# Editing a minibinder against phosphoribosylglycinamide formyltransferase

The starting design is a 77-residue minibinder modelled against phosphoribosylglycinamide formyltransferase from Anaplasma phagocytophilum. All structures and binding effects here come from computation, not measurement.

Target sequence: MTFVVRRRPLDIEHISTVLREHDVDLVCLAGFMSILPEKFVTDWHHKIINIHPSLLPSFKGLNAQEQAYKAGVKIAGCTLHYVHPELDAGPIIMQAAVPVLREDTAESLASRILAAEHVCYPKGVKLIAQDKIKLCDDGTVQIKMISYYFKRISNKKS

Starting design: MKIAIVFTAADAEQAVEIYRAVEDDADEITLDDLDEDPTATRDRGRRVRRVYGDDGELLARLIYDPDGELVRLEVPR

Folding the sequences together gives this model.
Amino acid sequence: MTFVVRRRPLDIEHISTVLREHDVDLVCLAGFMSILPEKFVTDWHHKIINIHPSLLPSFKGLNAQEQAYKAGVKIAGCTLHYVHPELDAGPIIMQAAVPVLREDTAESLASRILAAEHVCYPKGVKLIAQDKIKLCDDGTVQIKMISYYFKRISNKKS
Amino acid sequence: MKIAIVFTAADAEQAVEIYRAVEDDADEITLDDLDEDPTATRDRGRRVRRVYGDDGELLARLIYDPDGELVRLEVPR
């Protein structure tokens, strides 16, 4: 038997205190997340990331796996994204696709999506930590390639 | 880069996976367990939360001080 001690409502002041004490550059949310207060999201603009169990912009909101299953899509997946005040609408960092199989239930599809989340999330954060991600002014996210290009050109010419 | 990983007990496995992915690249990593779990399983007088994978393997041990702050992550190799 497992006891789960539930927190009271999300303690945004505790989170804010931790973030400020450590001069945090990036916040990774891992797990269920209540809707964050708009002020908090704007105060930490483009510093908060989360993963959503659909291929955004499709199937925003709760129960995205069930939405996808009921819609009859053949390809589902997950999306790593920056958190935005509008739910599930922030810039997309990375996506992982999974097939929807003929024998799937909503539960088996959700499990396959979850397995993809566990691969996608660490991979995306590693790219950010390695400074390989650029969030552009137009709201797109790009992987940086210029450093490899300059190294190759310099070596050949010298 | 200084990274905070904010997680609940139900998602501690994912938090550990993120930590392991960036431990060599980040300048500082802060783990913030939202559960405020003073009832974490005790082991030799320490507050310890054990994180298991889907097939029952131990992925990590989260070690807390008496004030409930996470002070060490022990990951088997």

The binder's first strand pairs with the target's backbone from Asp25 to Ala30. Its first helix lies along the target helix running from His118 to Gln130, and its second strand passes target His22. Each variant is built on the best design so far, called the baseline, and compared with it.

## E17Q

Q: How does E17Q change predicted binding?

A: It leaves predicted binding about as is, and the baseline stays. Glu17, on the binder's first helix, rests against target His118 and hydrogen-bonds to it. Glutamine keeps the contact without the bond, suggesting that neither this bond nor the negative charge is essential.

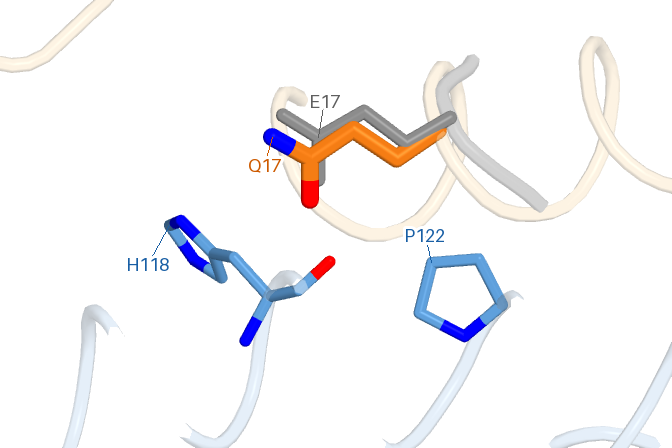
E17Q beside target His118 and Pro122, with the old side chain gray, the new one orange and target residues blue. Dashes in these pictures mark polar contacts in a single prediction; a bond that most other predictions lack is treated as absent in the text.

## A15P

Q: What change in predicted affinity results from A15P?

A: Predicted affinity falls sharply, and the edit is dropped. Binder Ala15 only grazes target Ala30, yet with proline the binder cannot be placed reliably. Proline lacks the backbone hydrogen that helical bonding needs, so it probably disrupts the first helix.

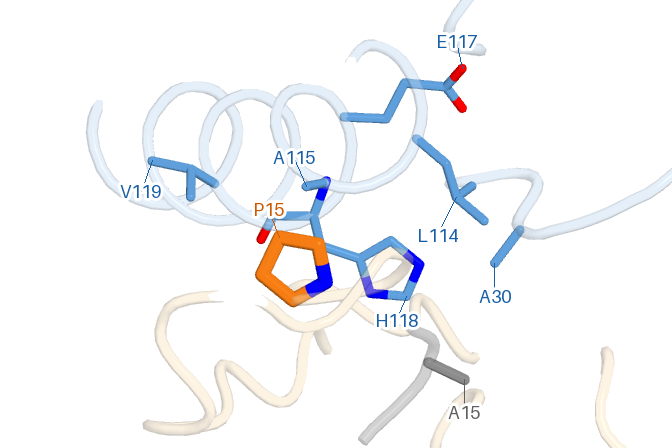
A15P laid onto the earlier pose, with target Ala30, Leu114, Ala115, Glu117, His118 and Val119.

## T30I

Q: Would T30I hurt the binder's predicted grip on the target?

A: No, it is predicted to improve it, and this variant becomes the baseline. Thr30, on the binder's second strand, contacts target His22. Isoleucine keeps that contact and also reaches target Phe3. Both side chains are branched and suit a strand, but the larger, nonpolar one likely covers these rings better.

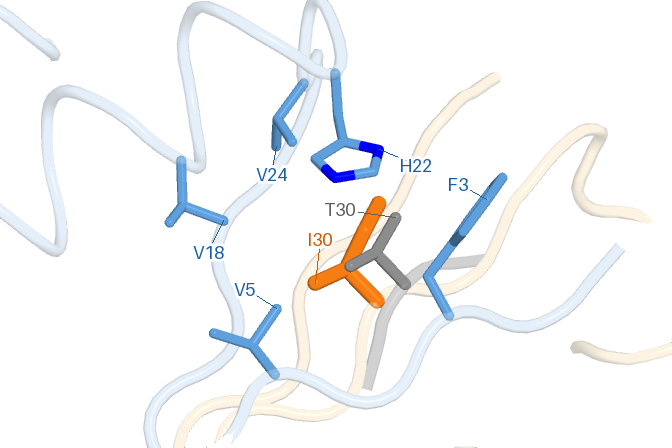
T30I among target Phe3, Val5, Val18, His22 and Val24.

## E17L

Q: What happens to predicted affinity when E17L is introduced?

A: Predicted affinity rises, and the edit is carried forward. Binder Leu17 lies against target His118 without glutamate's hydrogen bond. Elsewhere, binder Asp54 now bonds to that histidine and binder Gln14 meets target Ala30. Since glutamine removes the charge to no benefit, leucine's nonpolar surface is the likelier cause.

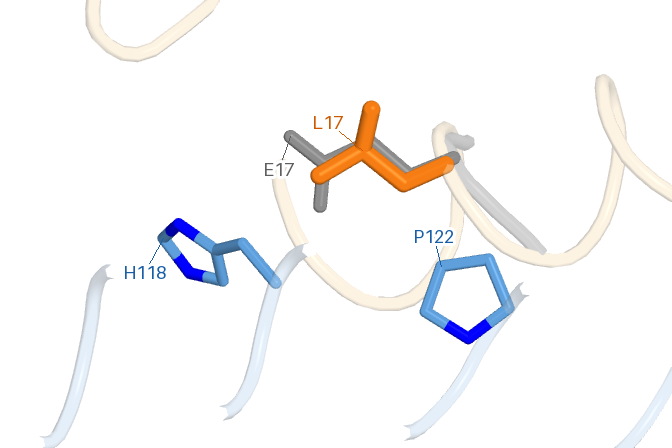
E17L beside target His118 and Pro122.

## D27W

Q: Does D27W compromise predicted binding relative to the baseline?

A: Yes, predicted binding suffers greatly, so the baseline stays. Asp27, in a binder loop, has no lasting target contact, and the tryptophan variant finds no dependable placement. Lost contacts do not explain this; the loop may need aspartate's shape or lack room for a large ring.

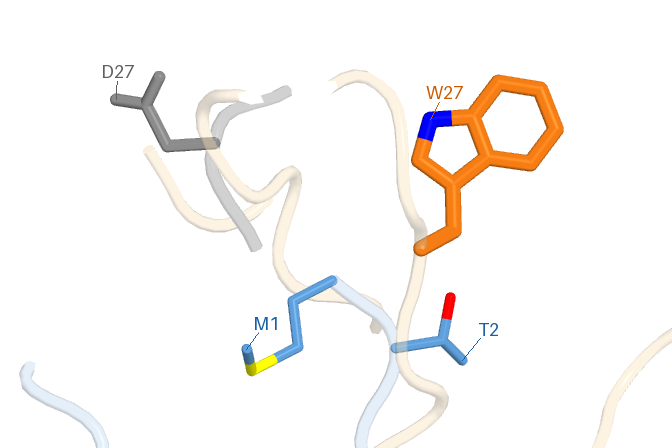
D27W laid onto the earlier pose, near target Met1 and Thr2.

## A21Y, E36W and D54Y

Q: How is predicted binding affected by A21Y, E36W and D54Y together?

A: Very negatively, by prediction, and none is kept. In the baseline, the binder's helical Ala21 sits against target Pro122 and bonds through its backbone to target Lys126. In the binder's loops, Asp54 bonds to target His118, while Glu36 has no regular partner. With the aromatic replacements, no trustworthy arrangement emerges. Crowding is plausible, but no single edit can be blamed.

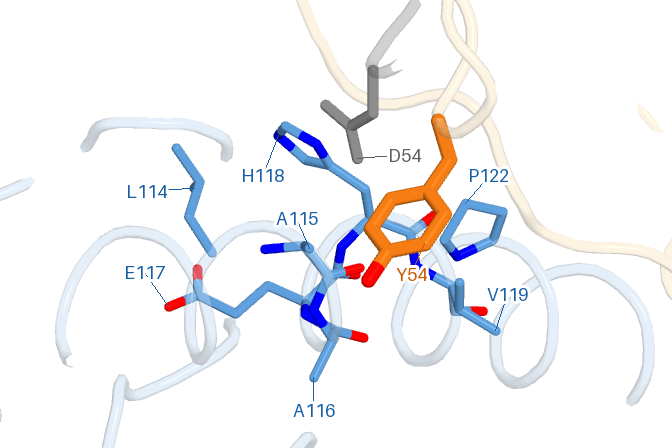
D54Y laid onto the earlier pose, with target Leu114 through Val119 and Pro122.

## D11T, D33N and E36D

Q: Briefly, how do D11T, D33N and E36D change predicted binding?

A: They boost predicted binding, and all join the baseline. Binder Asp11, in a loop, touches target Ala30 and Gly31; threonine stays against Ala30 and hydrogen-bonds to its backbone. Binder position 33, on the second strand, goes from brushing target Arg8 to brushing Arg7, with which the binder's new Asp36 forms a salt bridge.

Elsewhere, binder Lys2 gains a salt bridge to target Asp23 and binder Asp32 bonds to target His14, while binder Thr8 loses its backbone bond to target Ala30. The added polar contacts may help, but the credit belongs to the set.

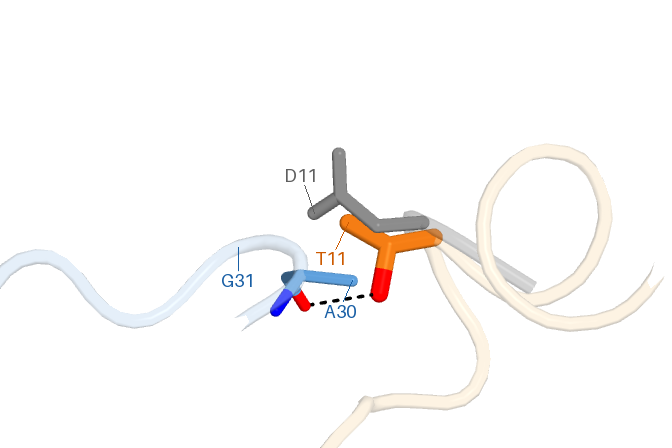
D11T beside target Ala30 and Gly31.

## D32I

Q: What change in predicted affinity follows D32I?

A: Predicted affinity rises, giving a new baseline. Asp32, on the binder's second strand, touches target Val5 and His14 and hydrogen-bonds to the latter. Isoleucine instead nestles against target Pro9 and Val18, while binder Ile30 reaches target Val24 and binder Leu34 reaches target Phe32. The salt bridges from binder Lys2 and Asp36 disappear, so a better nonpolar fit appears to outweigh them.

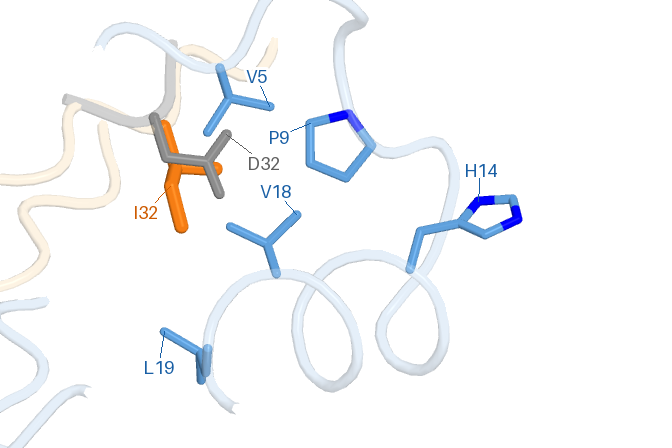
D32I among target Val5, Pro9, His14, Val18 and Leu19.

## L17R

Q: Would L17R hurt the binder's predicted grip?

A: No, binding is expected to hold steady, and leucine stays. Binder Arg17 still leans on target His118, while binder Gln14 trades its contact with target Ala30 for a bond to the backbone of target Glu117. Arginine's long hydrocarbon stem may stand in for leucine in a way the shorter stems of glutamate and glutamine cannot.

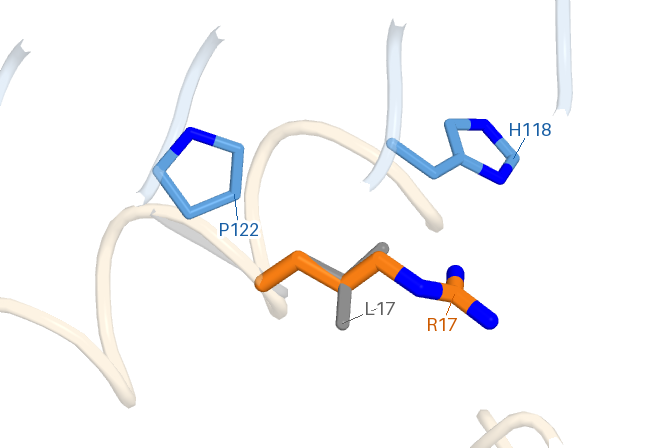
L17R beside target His118 and Pro122.

## D67E

Q: What happens to predicted affinity when the binder receives D67E?

A: Predicted affinity holds steady, and the edit is not kept. At this binder loop position, aspartate and glutamate both merely skim target Arg8. A slightly longer side chain of the same charge seems to matter little at the fringe of the interface.

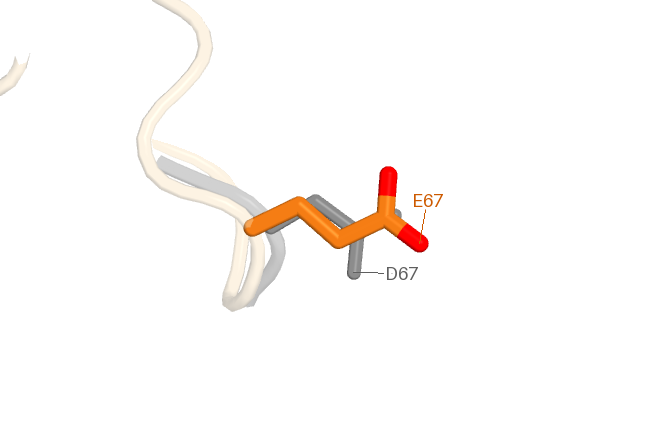
D67E, with no target residue near enough to be drawn.

## A4M, Q14R and L70W

Q: Do A4M, Q14R and L70W compromise predicted binding relative to the baseline?

A: Yes, predicted binding weakens, and the set is dropped. On the binder's first strand, Met4 keeps alanine's backbone pairing and extends beyond target Val24 to Val18, Leu19 and Val27. On its helix, Arg14 leaves target His118, reaches target Ile51 and forms a salt bridge with target Glu117. In a binder loop, Trp70 adds target Thr2 and Phe3 to leucine's contact with Val4.

However, binder Tyr19 loses target Thr2, and binder Asp27 loses its backbone pairing with target Met1. The added bulk may displace the start of the target chain, though the responsible edit is unknown.

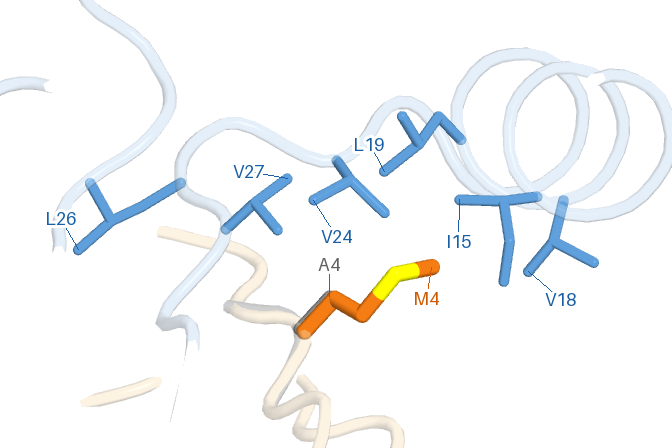
A4M among target Ile15, Val18, Leu19, Val24, Leu26 and Val27.

## K2E, F7L and E13D

Q: How is predicted binding affected by K2E, F7L and E13D?

A: Negatively, with a large predicted loss, so the baseline stands. On the binder's first strand, Glu2 keeps lysine's backbone bonds and adds target Val24, and Leu7 meets target Ala30 more fully than phenylalanine does. On the helix, binder position 13 loses its faint touch on target His118.

The whole binder shifts, with its Ile18 leaving target Pro122 and its Val22 leaving target Lys126. Repulsion between binder Glu2 and target Asp23 and Asp25 could contribute, but no variant isolates it.

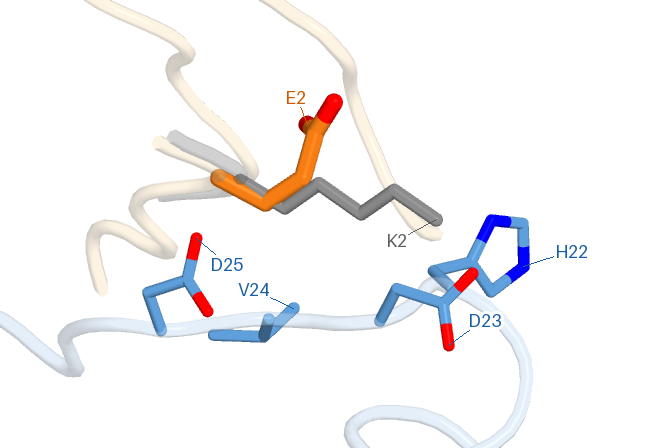
K2E beside target His22, Asp23, Val24 and Asp25.

## V6K

Q: In short, how does V6K change predicted binding?

A: It leaves predicted binding much as is, and valine stays. On the binder's first strand, Lys6 preserves the backbone bonds to target Cys28 and Ala30 and the contact with Leu29. It also reaches target Ile15, while binder Ile18 loses target Pro122. Backbone pairing may matter more here than side-chain identity.

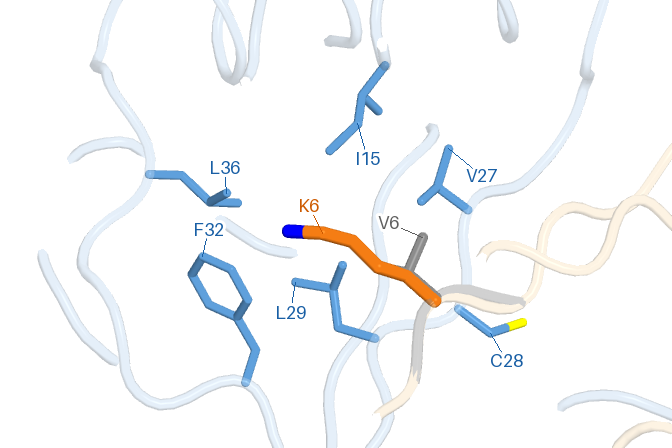
V6K among target Ile15, Val27, Cys28, Leu29, Phe32 and Leu36.

## T11E

Q: What change in predicted affinity comes with T11E?

A: Predicted affinity holds steady, and threonine is retained. Binder Glu11 still touches target Ala30 and Gly31 but lacks threonine's hydrogen bond. Binder Thr8 regains its backbone bond to target Ala30, which may compensate: this loop seems to have alternative ways of holding that backbone.

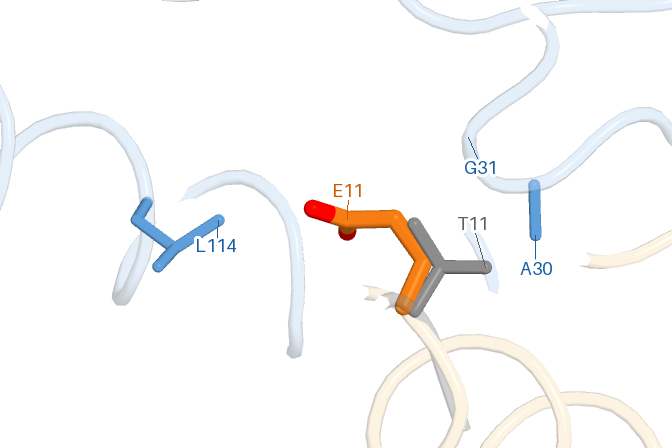
T11E near target Ala30, Gly31 and Leu114.

## M1N

Q: Would M1N hurt the binder's predicted grip?

A: No, modelled binding stays about level, and the baseline is unchanged. Binder Met1 rests among target Asp25, Leu26 and Ile128. Asparagine exchanges those contacts for a hydrogen bond to the backbone of target Ala129, and binder Asp65 gains a salt bridge to target Arg6. The polar gains may offset the lost packing.

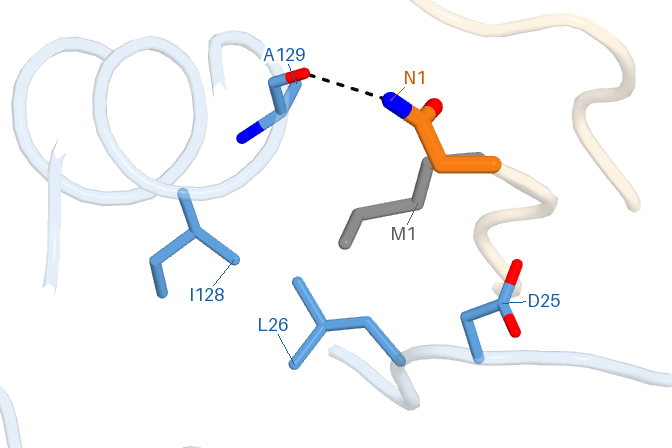
M1N near target Asp25, Leu26, Ile128 and Ala129.

## M1K, I5Y and D25S

Q: What happens to predicted affinity when M1K, I5Y and D25S are introduced?

A: Predicted affinity falls, and none is kept. Binder Lys1 retains target Ile128 and forms a salt bridge with Asp131, but leaves target Asp25 and Leu26. On the first strand, binder Tyr5 firms up a slight contact with target Cys28.

On the helix, binder Ser25 loses aspartate's salt bridge to target Lys126 and hydrogen bond to target Gln130, and binder Ala21 also loses its bond to that lysine. A loosened helix end is a plausible cause, though the edits cannot be separated.

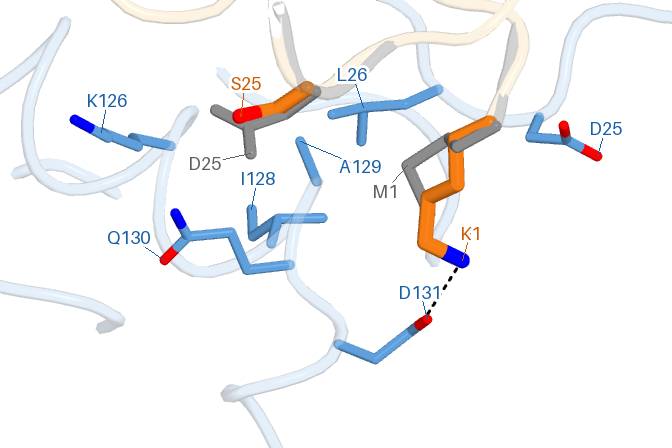
M1K and D25S with target Asp25, Leu26, Lys126 and Ile128 through Asp131.

## I30F

Q: Does I30F compromise predicted binding relative to the baseline?

A: No, it is predicted to roughly match it, and isoleucine stays. Binder Phe30 keeps target His22 and Val24 and adds Phe3 and Val5, but binder Glu28 loses its hydrogen bond to target His22. This patch seems to reward nonpolar character, with no further return on size.

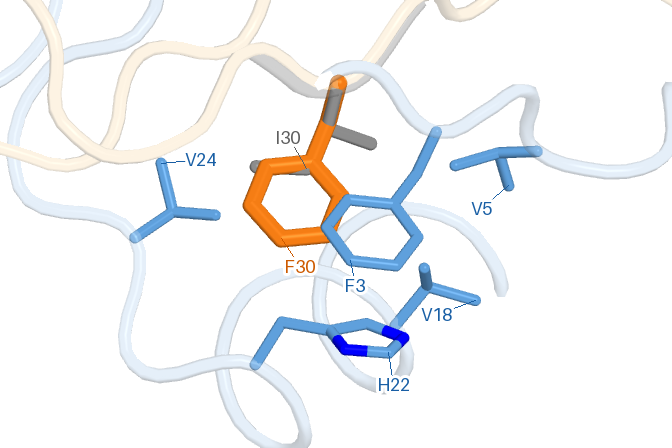
I30F among target Phe3, Val5, Val18, His22 and Val24.

## The resulting design

The best design is the baseline reached with D32I. It carries D11T, E17L, T30I, D32I, D33N and E36D, and its predicted binding is far better than the start's, with a confidently modelled interface.

Final design: MKIAIVFTAATAEQAVLIYRAVEDDADEIILINLDDDPTATRDRGRRVRRVYGDDGELLARLIYDPDGELVRLEVPR

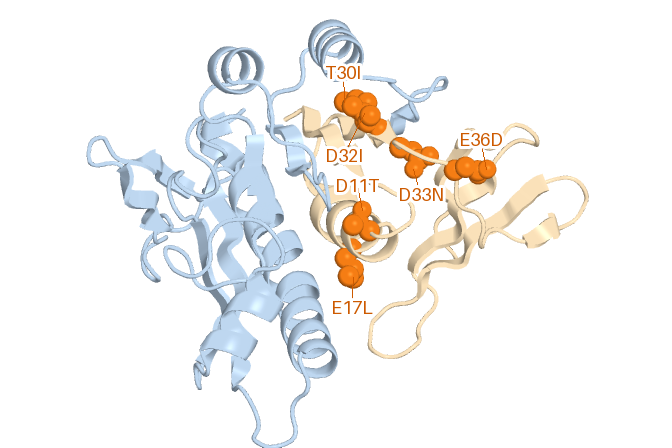
The whole final complex, with the target pale blue, the binder pale orange and side chains that differ from the start as orange spheres.

## What this target wants from a binder

The predictions favor backbone pairing supported by moderately sized nonpolar side chains. Binder Lys2, Ala4 and Val6 pair with the target from Asp25 to Ala30, while binder Asp27, Ile29 and Leu31 pair with target Met1, Phe3 and Val5. The clearest predicted gains come from isoleucine at binder positions 30 and 32 and leucine at 17. Phenylalanine serves about equally at 30, as does arginine at 17.

Along the binder's helix, the favored design keeps nonpolar Ile18, Ala21 and Val22 against the target surface around Pro122 and Val125, with acidic binder Asp25 facing target Lys126. Binder positions 1, 6, 11 and 67 each tolerate a polar or charged substitute.

The predictions disfavor proline at binder position 15 and tryptophan at 27. More tentatively, since the evidence comes from combined edits, they argue against adding several bulky side chains at once, placing an acid at binder position 2, or removing the one at 25. Extra contacts alone do not ensure better predicted binding, especially when existing backbone pairing or helix contacts give way.